Researcher: The target is a DUF309 domain-containing protein from Bacillales: MKSSYHPLYVEFFKCYHREEYWEAHEVLEELWQTQRENDFYHGLIQIAAIMHQLKRGKVRGARKLADSAFRYLTPFAPSKDGVAVDEVLAWLKKCLELLPEGIEKMDPGKVEQLGIGTCRLPAL

The starting binder is a nanobody, numbered sequentially along its chain: EVQLLESGGGEVQPGGSLRLSCAASGFTFSSYYMSWYRQAPGKQREWVSTIDRDGLTFYAESVKGRFTISRDNAKNTLYLQMSSLRAEDTAVYYCAKLGIRRGRRKRYKISWGQGTLVTVKP

Computed backbone of the complex, before any changes:
Amino acid sequence: MKSSYHPLYVEFFKCYHREEYWEAHEVLEELWQTQRENDFYHGLIQIAAIMHQLKRGKVRGARKLADSAFRYLTPFAPSKDGVAVDEVLAWLKKCLELLPEGIEKMDPGKVEQLGIGTCRLPAL
Amino acid sequence: EVQLLESGGGEVQPGGSLRLSCAASGFTFSSYYMSWYRQAPGKQREWVSTIDRDGLTFYAESVKGRFTISRDNAKNTLYLQMSSLRAEDTAVYYCAKLGIRRGRRKRYKISWGQGTLVTVKP
């Protein structure tokens, strides 16, 4: 059976599930460059970027990305191309609620203790 | 210098067929994923089909079952066989070389052809 999804879209989720968030970001950015007006791809790129920042304790960057990703993904609720967008939006609100303001970086272990968790994305 | 030159566009009646070609040079053709995209007037560029290095094919839902992508690595040529053409297939079709990365390998720039116009007339 031939897939109806772009192979770089599929590869994004594979990298994401291997917790290779920087690579996931780069893969989907390459796809997005073929369709730069695609806000859905742009928002998903930012999800991988948020996970990358959280693992590095970069809470200011993660907050800014969460605000931006929420804006890009909102038009695609409740779902698009296998992604439960309303669940992603709920996770982004959780980021904005729990990530502290006024600091750039905190210990990654303390970020994990905030209970934000991993944004759930499909296994395509 | 990477060069991609599309040909084979033209006017066709609904239900008709066309075959597009893309002559590639300036890179190791067999090492890259190759794609077709299209852009209708006033619309965003749309993915049509991709073929990987091993010949595995992928299609957008709107063209699945009507279009067939293929490659001839000996001739450095990418093809798109279009059949059962519809008015909504009218667009400029672009050949693209993708730069898929694995790990931290060097990033390759996406390269585009100049496009070939396909017009499906009433």

Modeller: All structures and binding effects here are computed predictions, not experimental measurements.

Researcher: The first step mutates binder Y59 in CDR2, which grazes target S4, and R104 in CDR3, which has no stable contact. Suppose Y59->T and R104->L were present. Would the binder be predicted to become poorer?

Modeller: No, better, and this becomes the parent for further mutations. T59 forms a backbone-to-backbone hydrogen bond with target S3, while L104 stays unengaged. The smaller threonine may let the backbones approach, though this step cannot separate the two mutations.

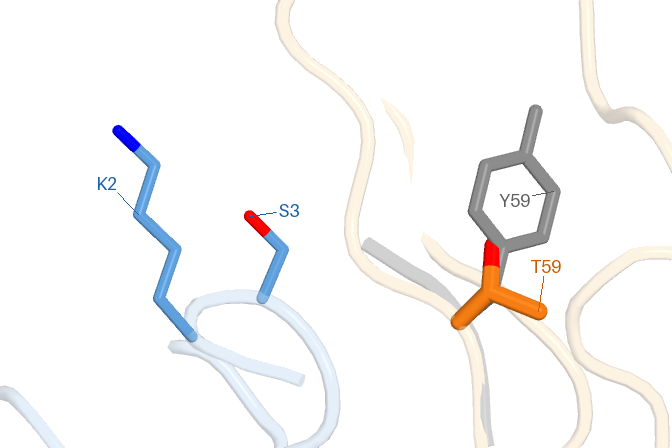
Y59->T near target K2 and S3, with the old side chain gray, the new one orange and target residues blue. Here and below, any dashes link polar atoms that lie close in one sampled model; some don't hold up in repeat predictions, and the text doesn't count them.

Researcher: In CDR2, T50 rests on target P7, and F58 on S3 and P7. Binder Y108 in CDR3 hydrogen-bonds to target E23 and lies against E26, V27 and E30. If we introduced T50->R, F58->R and Y108->F, should we expect improvement?

Modeller: No, expect a large decline, so the parent stays. No reliable bound arrangement emerges. Long, charged arginines probably suit the nonpolar proline ring badly, and phenylalanine lacks tyrosine's hydrogen-bonding hydroxyl.

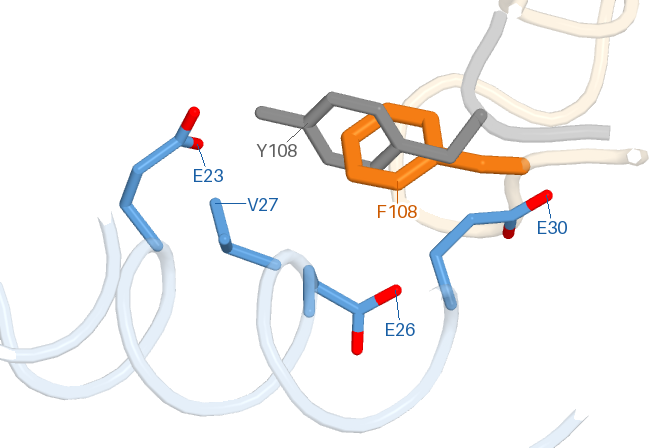
Y108->F, overlaid on the parent's pose, with target E23, E26, V27 and E30.

Researcher: Rate T50->A and F58->M, at those same P7 contacts, together with R101->E at an unengaged CDR3 position: helps, hurts, or neutral?

Modeller: Neutral in the prediction, and they are not kept. A50 and M58 both still meet target P7, joined by binder W47, L98 and I100. These nonpolar contacts may make up for the missing aromatic ring.

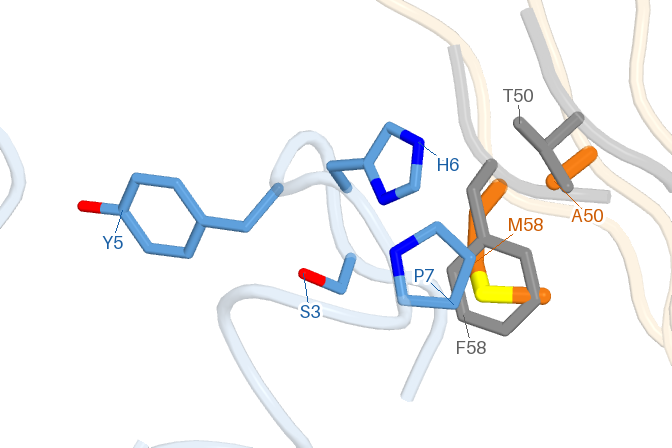
F58->M and T50->A with target S3, Y5, H6 and P7.

Researcher: Is predicted binding worse or better with F58->R alone, replacing the ring against target S3 and P7?

Modeller: Far worse, so F58 stays. The binder cannot be placed with confidence. This mutation is damaging by itself, plausibly because it puts a charge where a nonpolar face covered the proline.

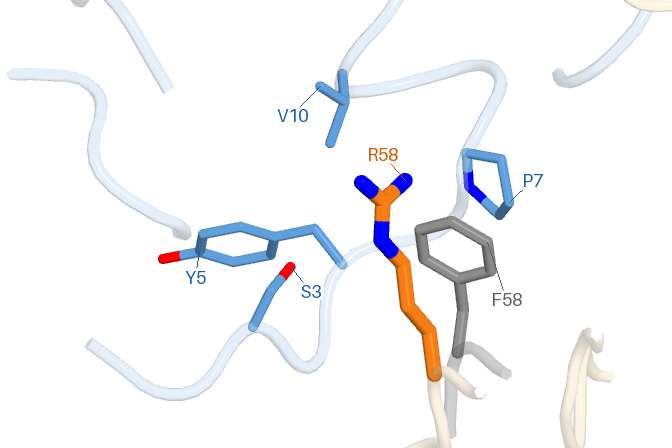
F58->R with target S3, Y5, P7 and V10.

Researcher: Binder S31 in CDR1 and I100 in CDR3 have no lasting contacts in the parent, while I110 in CDR3 leans on target E30. Classify the predicted effect of S31->D, I100->T and I110->A on affinity: enhancing, neutral, or detrimental?

Modeller: Enhancing, and all three enter the parent. D31 and T100 are unengaged, and A110 only brushes target T34. Elsewhere, binder Y37 gains contact with target Q35, binder R45 hydrogen-bonds to the T34 backbone, and binder R107 forms a salt bridge with E30. Trimming I110 may open that acidic surface to polar partners, but no mutation can be credited alone.

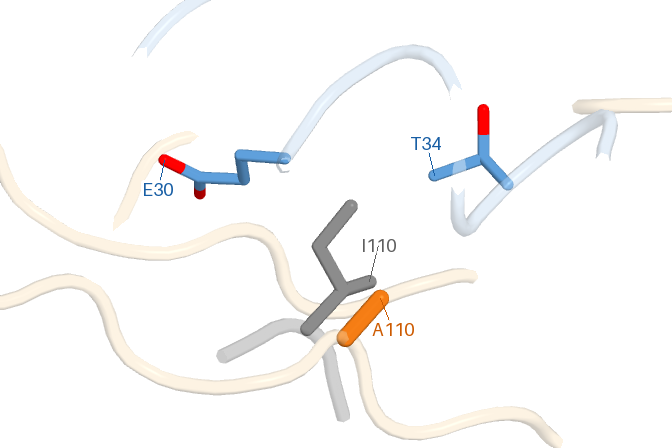
I110->A with target E30 and T34.

Researcher: Binder T50 sits against target P7, and K109 in CDR3 lies near target R36, another positive charge. What do T50->Y and K109->Q do to binding?

Modeller: They are predicted to weaken it greatly and are dropped. No dependable complex emerges. Removing a like charge seems harmless in principle, so I suspect tyrosine crowds P7, although its effect is not isolated.

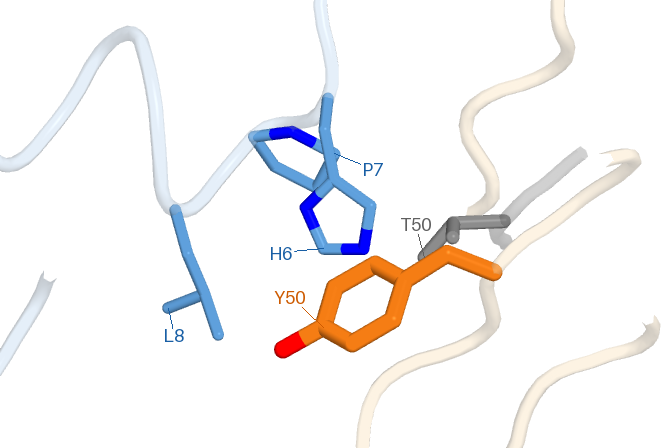
T50->Y with target H6, P7 and L8.

Researcher: Binder T59 has its backbone bond to target S3. Suppose the reversal T59->Y were present. Would the binder be predicted to become poorer?

Modeller: Yes, poorer, so T59 stays. Tyrosine only skims target S3 and S4, the backbone bond disappears, and binder R107 loses its bridge to target E30. This supports threonine's own contribution, probably through how it positions the main chain.

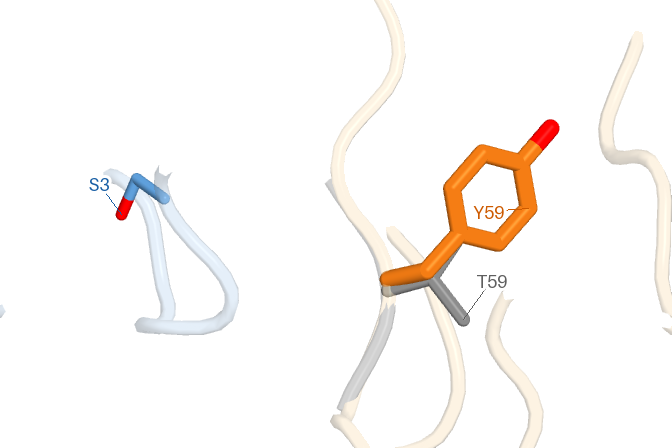
T59->Y with target S3.

Researcher: In CDR3, R105 lightly touches target E23, and A110 grazes target T34. If we introduced R105->N and A110->S, should we expect improvement?

Modeller: No, expect a decline, and neither is kept. N105 brushes target E26, S110 still grazes T34, and the bridge from binder R107 to E30 is lost. Less positive charge beside an acidic helix could be responsible, but so could the added hydroxyl at 110.

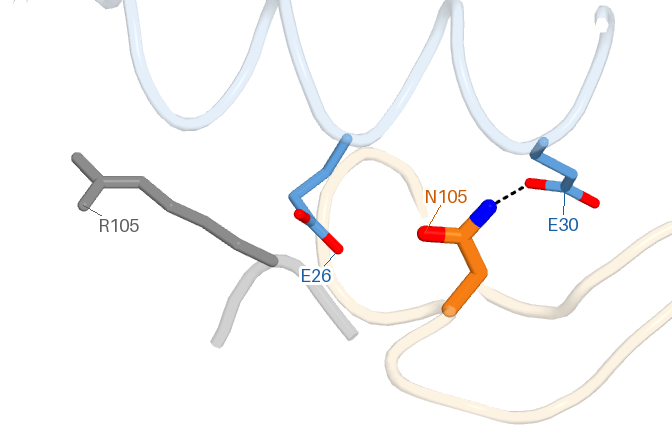
R105->N with target E26 and E30, the parent overlaid on the new pose.

Researcher: Rate F58->Q, which puts an amide in place of the ring touching target P7: helps, hurts, or neutral?

Modeller: It hurts badly in the prediction, and the parent stands. There is no trustworthy placement to inspect. Polar glutamine probably makes a poor cover for proline, suggesting that arginine's charge is not the only way to spoil this contact.

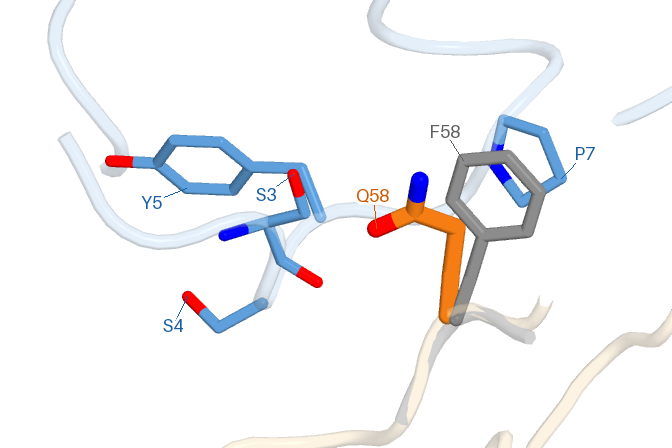
F58->Q with target S3, S4, Y5 and P7.

Researcher: Is modelled binding worse or better with F58->L, an aliphatic side chain at that P7 contact?

Modeller: Far worse, so it is discarded. The binder's position becomes uncertain. Hydrophobicity alone seems insufficient: branched leucine may lack the reach or flat face of phenylalanine. Flexible methionine may adapt better, though it is tolerated in the company of other mutations.

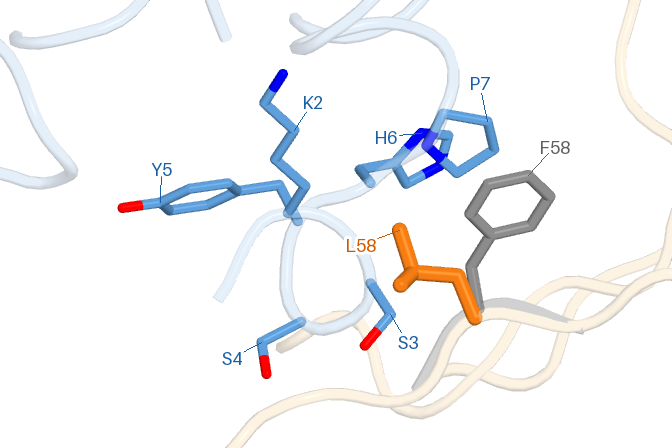
F58->L, overlaid on the parent's pose, with target K2 through P7.

Researcher: Classify the predicted effect on affinity of F58->D, again replacing the ring on target P7: enhancing, neutral, or detrimental?

Modeller: Strongly detrimental, and F58 remains. No convincing complex is found. Short, charged aspartate would probably leave the proline uncovered and be costly to bury.

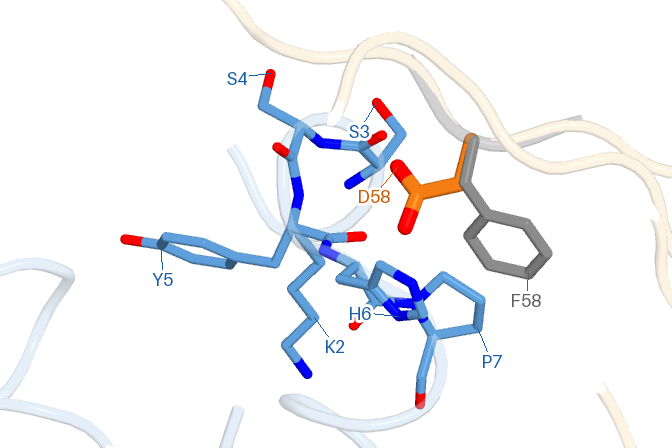
F58->D, overlaid on the parent's pose, with target K2 through P7.

Researcher: Binder S35 in CDR1 just reaches target H6, and T50 rests against target P7. What do S35->L and T50->S do to binding?

Modeller: They weaken predicted binding sharply and are not kept. The bound arrangement is unresolved. Leucine may crowd H6, or serine may offer P7 too little nonpolar surface. Alanine's earlier tolerance at 50 argues against size loss alone.

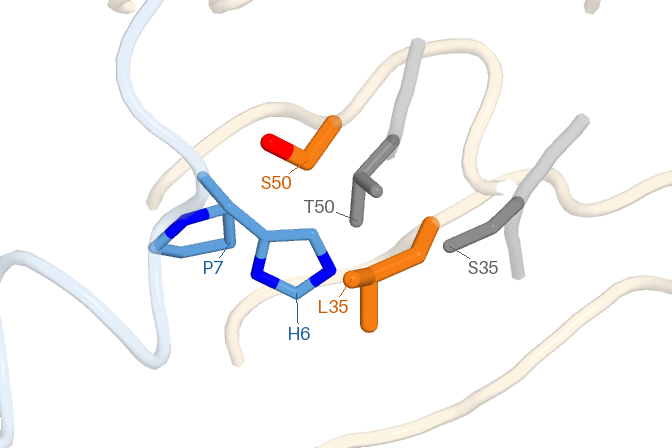
T50->S and S35->L with target H6 and P7.

Researcher: In the parent's CDR3, R101 now lies against target E11 in a salt bridge, and R107 bridges target E23 and E30. Suppose R101->T and R107->G were present. Would the binder be predicted to become poorer?

Modeller: No, about as good as before, and the parent is retained. Both positions disengage, and binder R45 loses its bond to target T34. The contacts do not explain this tolerance, though exposed salt bridges often contribute little because water competes for the charges.

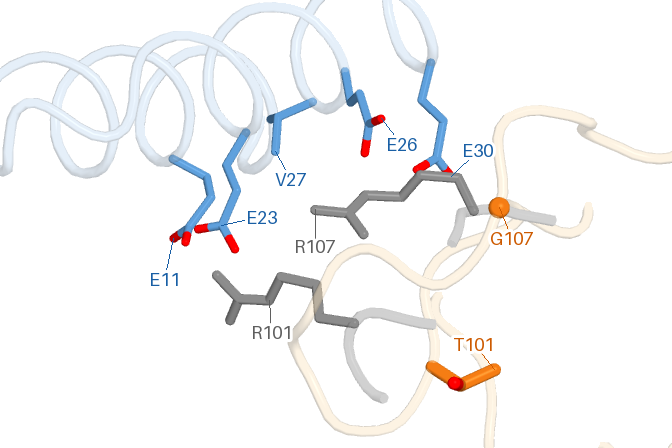
R107->G and R101->T with target E11, E23, E26, V27 and E30.

Researcher: If we introduced only R101->L, replacing the arginine paired with target E11, should we expect improvement?

Modeller: No, expect no meaningful change, so R101 stays. Leucine settles against target L8, while binder R107 loses its E30 bridge. A nonpolar contact may offset the lost charge pairs, or those pairs may matter little.

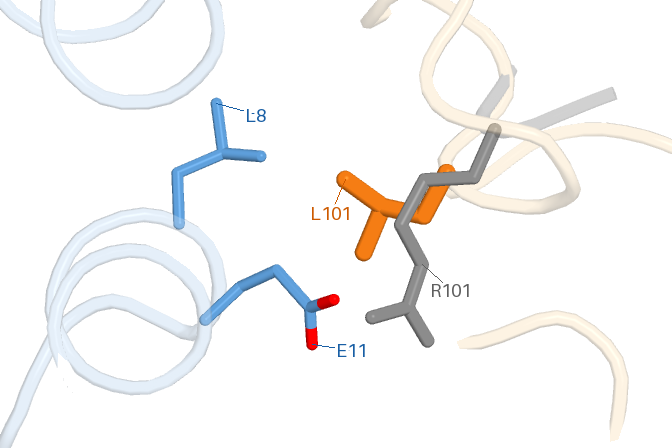
R101->L with target L8 and E11.

Researcher: Binder R53 in CDR2 has no persistent target contact. Rate R53->Y: helps, hurts, or neutral?

Modeller: It is predicted to help, and it joins the parent. Y53 is also unengaged, but binder T100 gains a hydrogen bond to target E30. An indirect effect on loop shape or charge is possible; contacts at 53 offer no explanation.

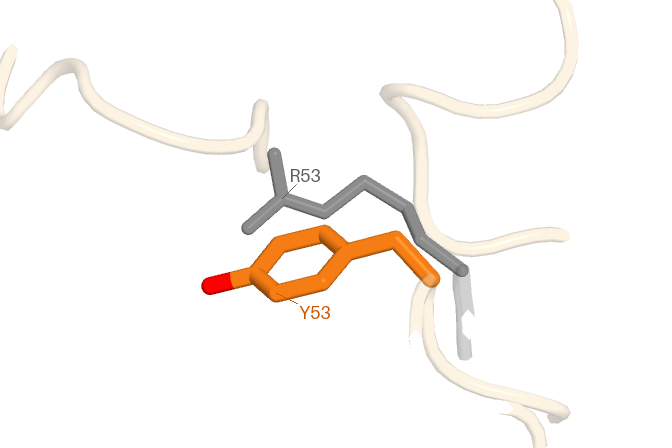
R53->Y, with no target residue close enough to be drawn.

Researcher: Binder F58 covers target S3 and P7. Binder R105 now bridges target E20 and touches E23, near the like charge of R18. Is predicted binding worse or better with F58->S and R105->G?

Modeller: Worse, and neither is carried forward. S58 keeps target S3 but loses P7, and G105 makes no stable contact. Uncovering the proline is a likely cause, although losing R105 may contribute.

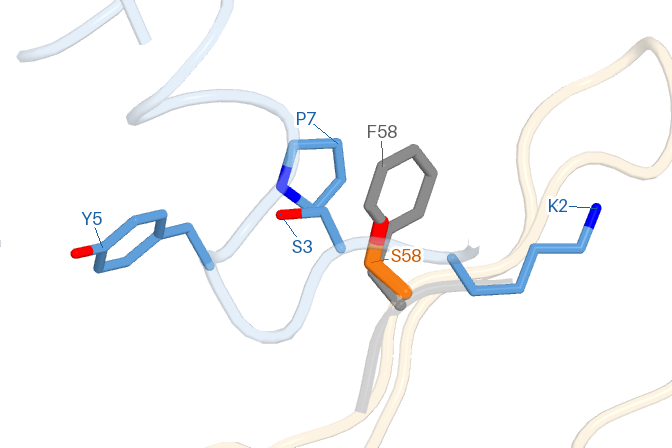
F58->S with target K2, S3, Y5 and P7.

Researcher: Binder T100 hydrogen-bonds to target E30 through both backbone and side chain, with F58 and R105 placed as just described. Classify the predicted effect of F58->D, T100->I and R105->G on affinity: enhancing, neutral, or detrimental?

Modeller: Strongly detrimental, so the parent stays. No reliable placement emerges. Isoleucine lacks threonine's hydroxyl and glycine cannot form a salt bridge, but F58->D is already very damaging alone and could account for the result.

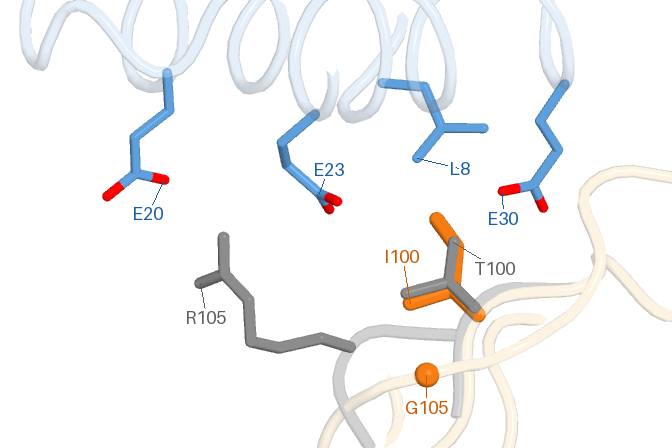
T100->I and R105->G, overlaid on the parent's pose, with target L8, E20, E23 and E30.

Researcher: Which design is best overall?

Modeller: The one carrying S31->D, R53->Y, Y59->T, I100->T, R104->L and I110->A. It is predicted to be far better than the start, with moderate confidence in its interface: EVQLLESGGGEVQPGGSLRLSCAASGFTFSDYYMSWYRQAPGKQREWVSTIDYDGLTFTAESVKGRFTISRDNAKNTLYLQMSSLRAEDTAVYYCAKLGTRRGLRKRYKASWGQGTLVTVKP

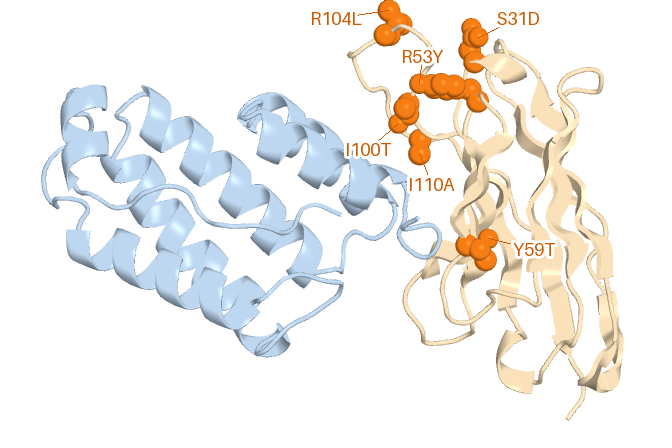
The final complex, with the target pale blue, the binder pale orange and side chains that differ from the start as orange spheres.

Researcher: What does this target want from a binder?

Modeller: The predictions favor a close fit around target S3 through P7. On the binder, that means phenylalanine at 58, a small residue such as threonine at 50, and threonine at 59, whose backbone pairs with S3. Binder Y33, Y37, W47 and K64 also line this stretch, while Y37, Q44, R45 and W112 meet target T34, Q35 and E37, though none of those binder positions is varied.

Along the acidic surface from target E20 to E30, the favored design offers hydrogen bonds from G99 and T100 and positive charge from R105 and R107, with a small alanine at 110. The salt bridges from binder 101 and 107 appear dispensable, whereas tyrosine at 53 helps without direct contact.

The predictions disfavor charged residues, polar residues or leucine at binder 58, and tyrosine at 59. Combinations that add bulk at 35 or 50, or remove R105, are also best avoided.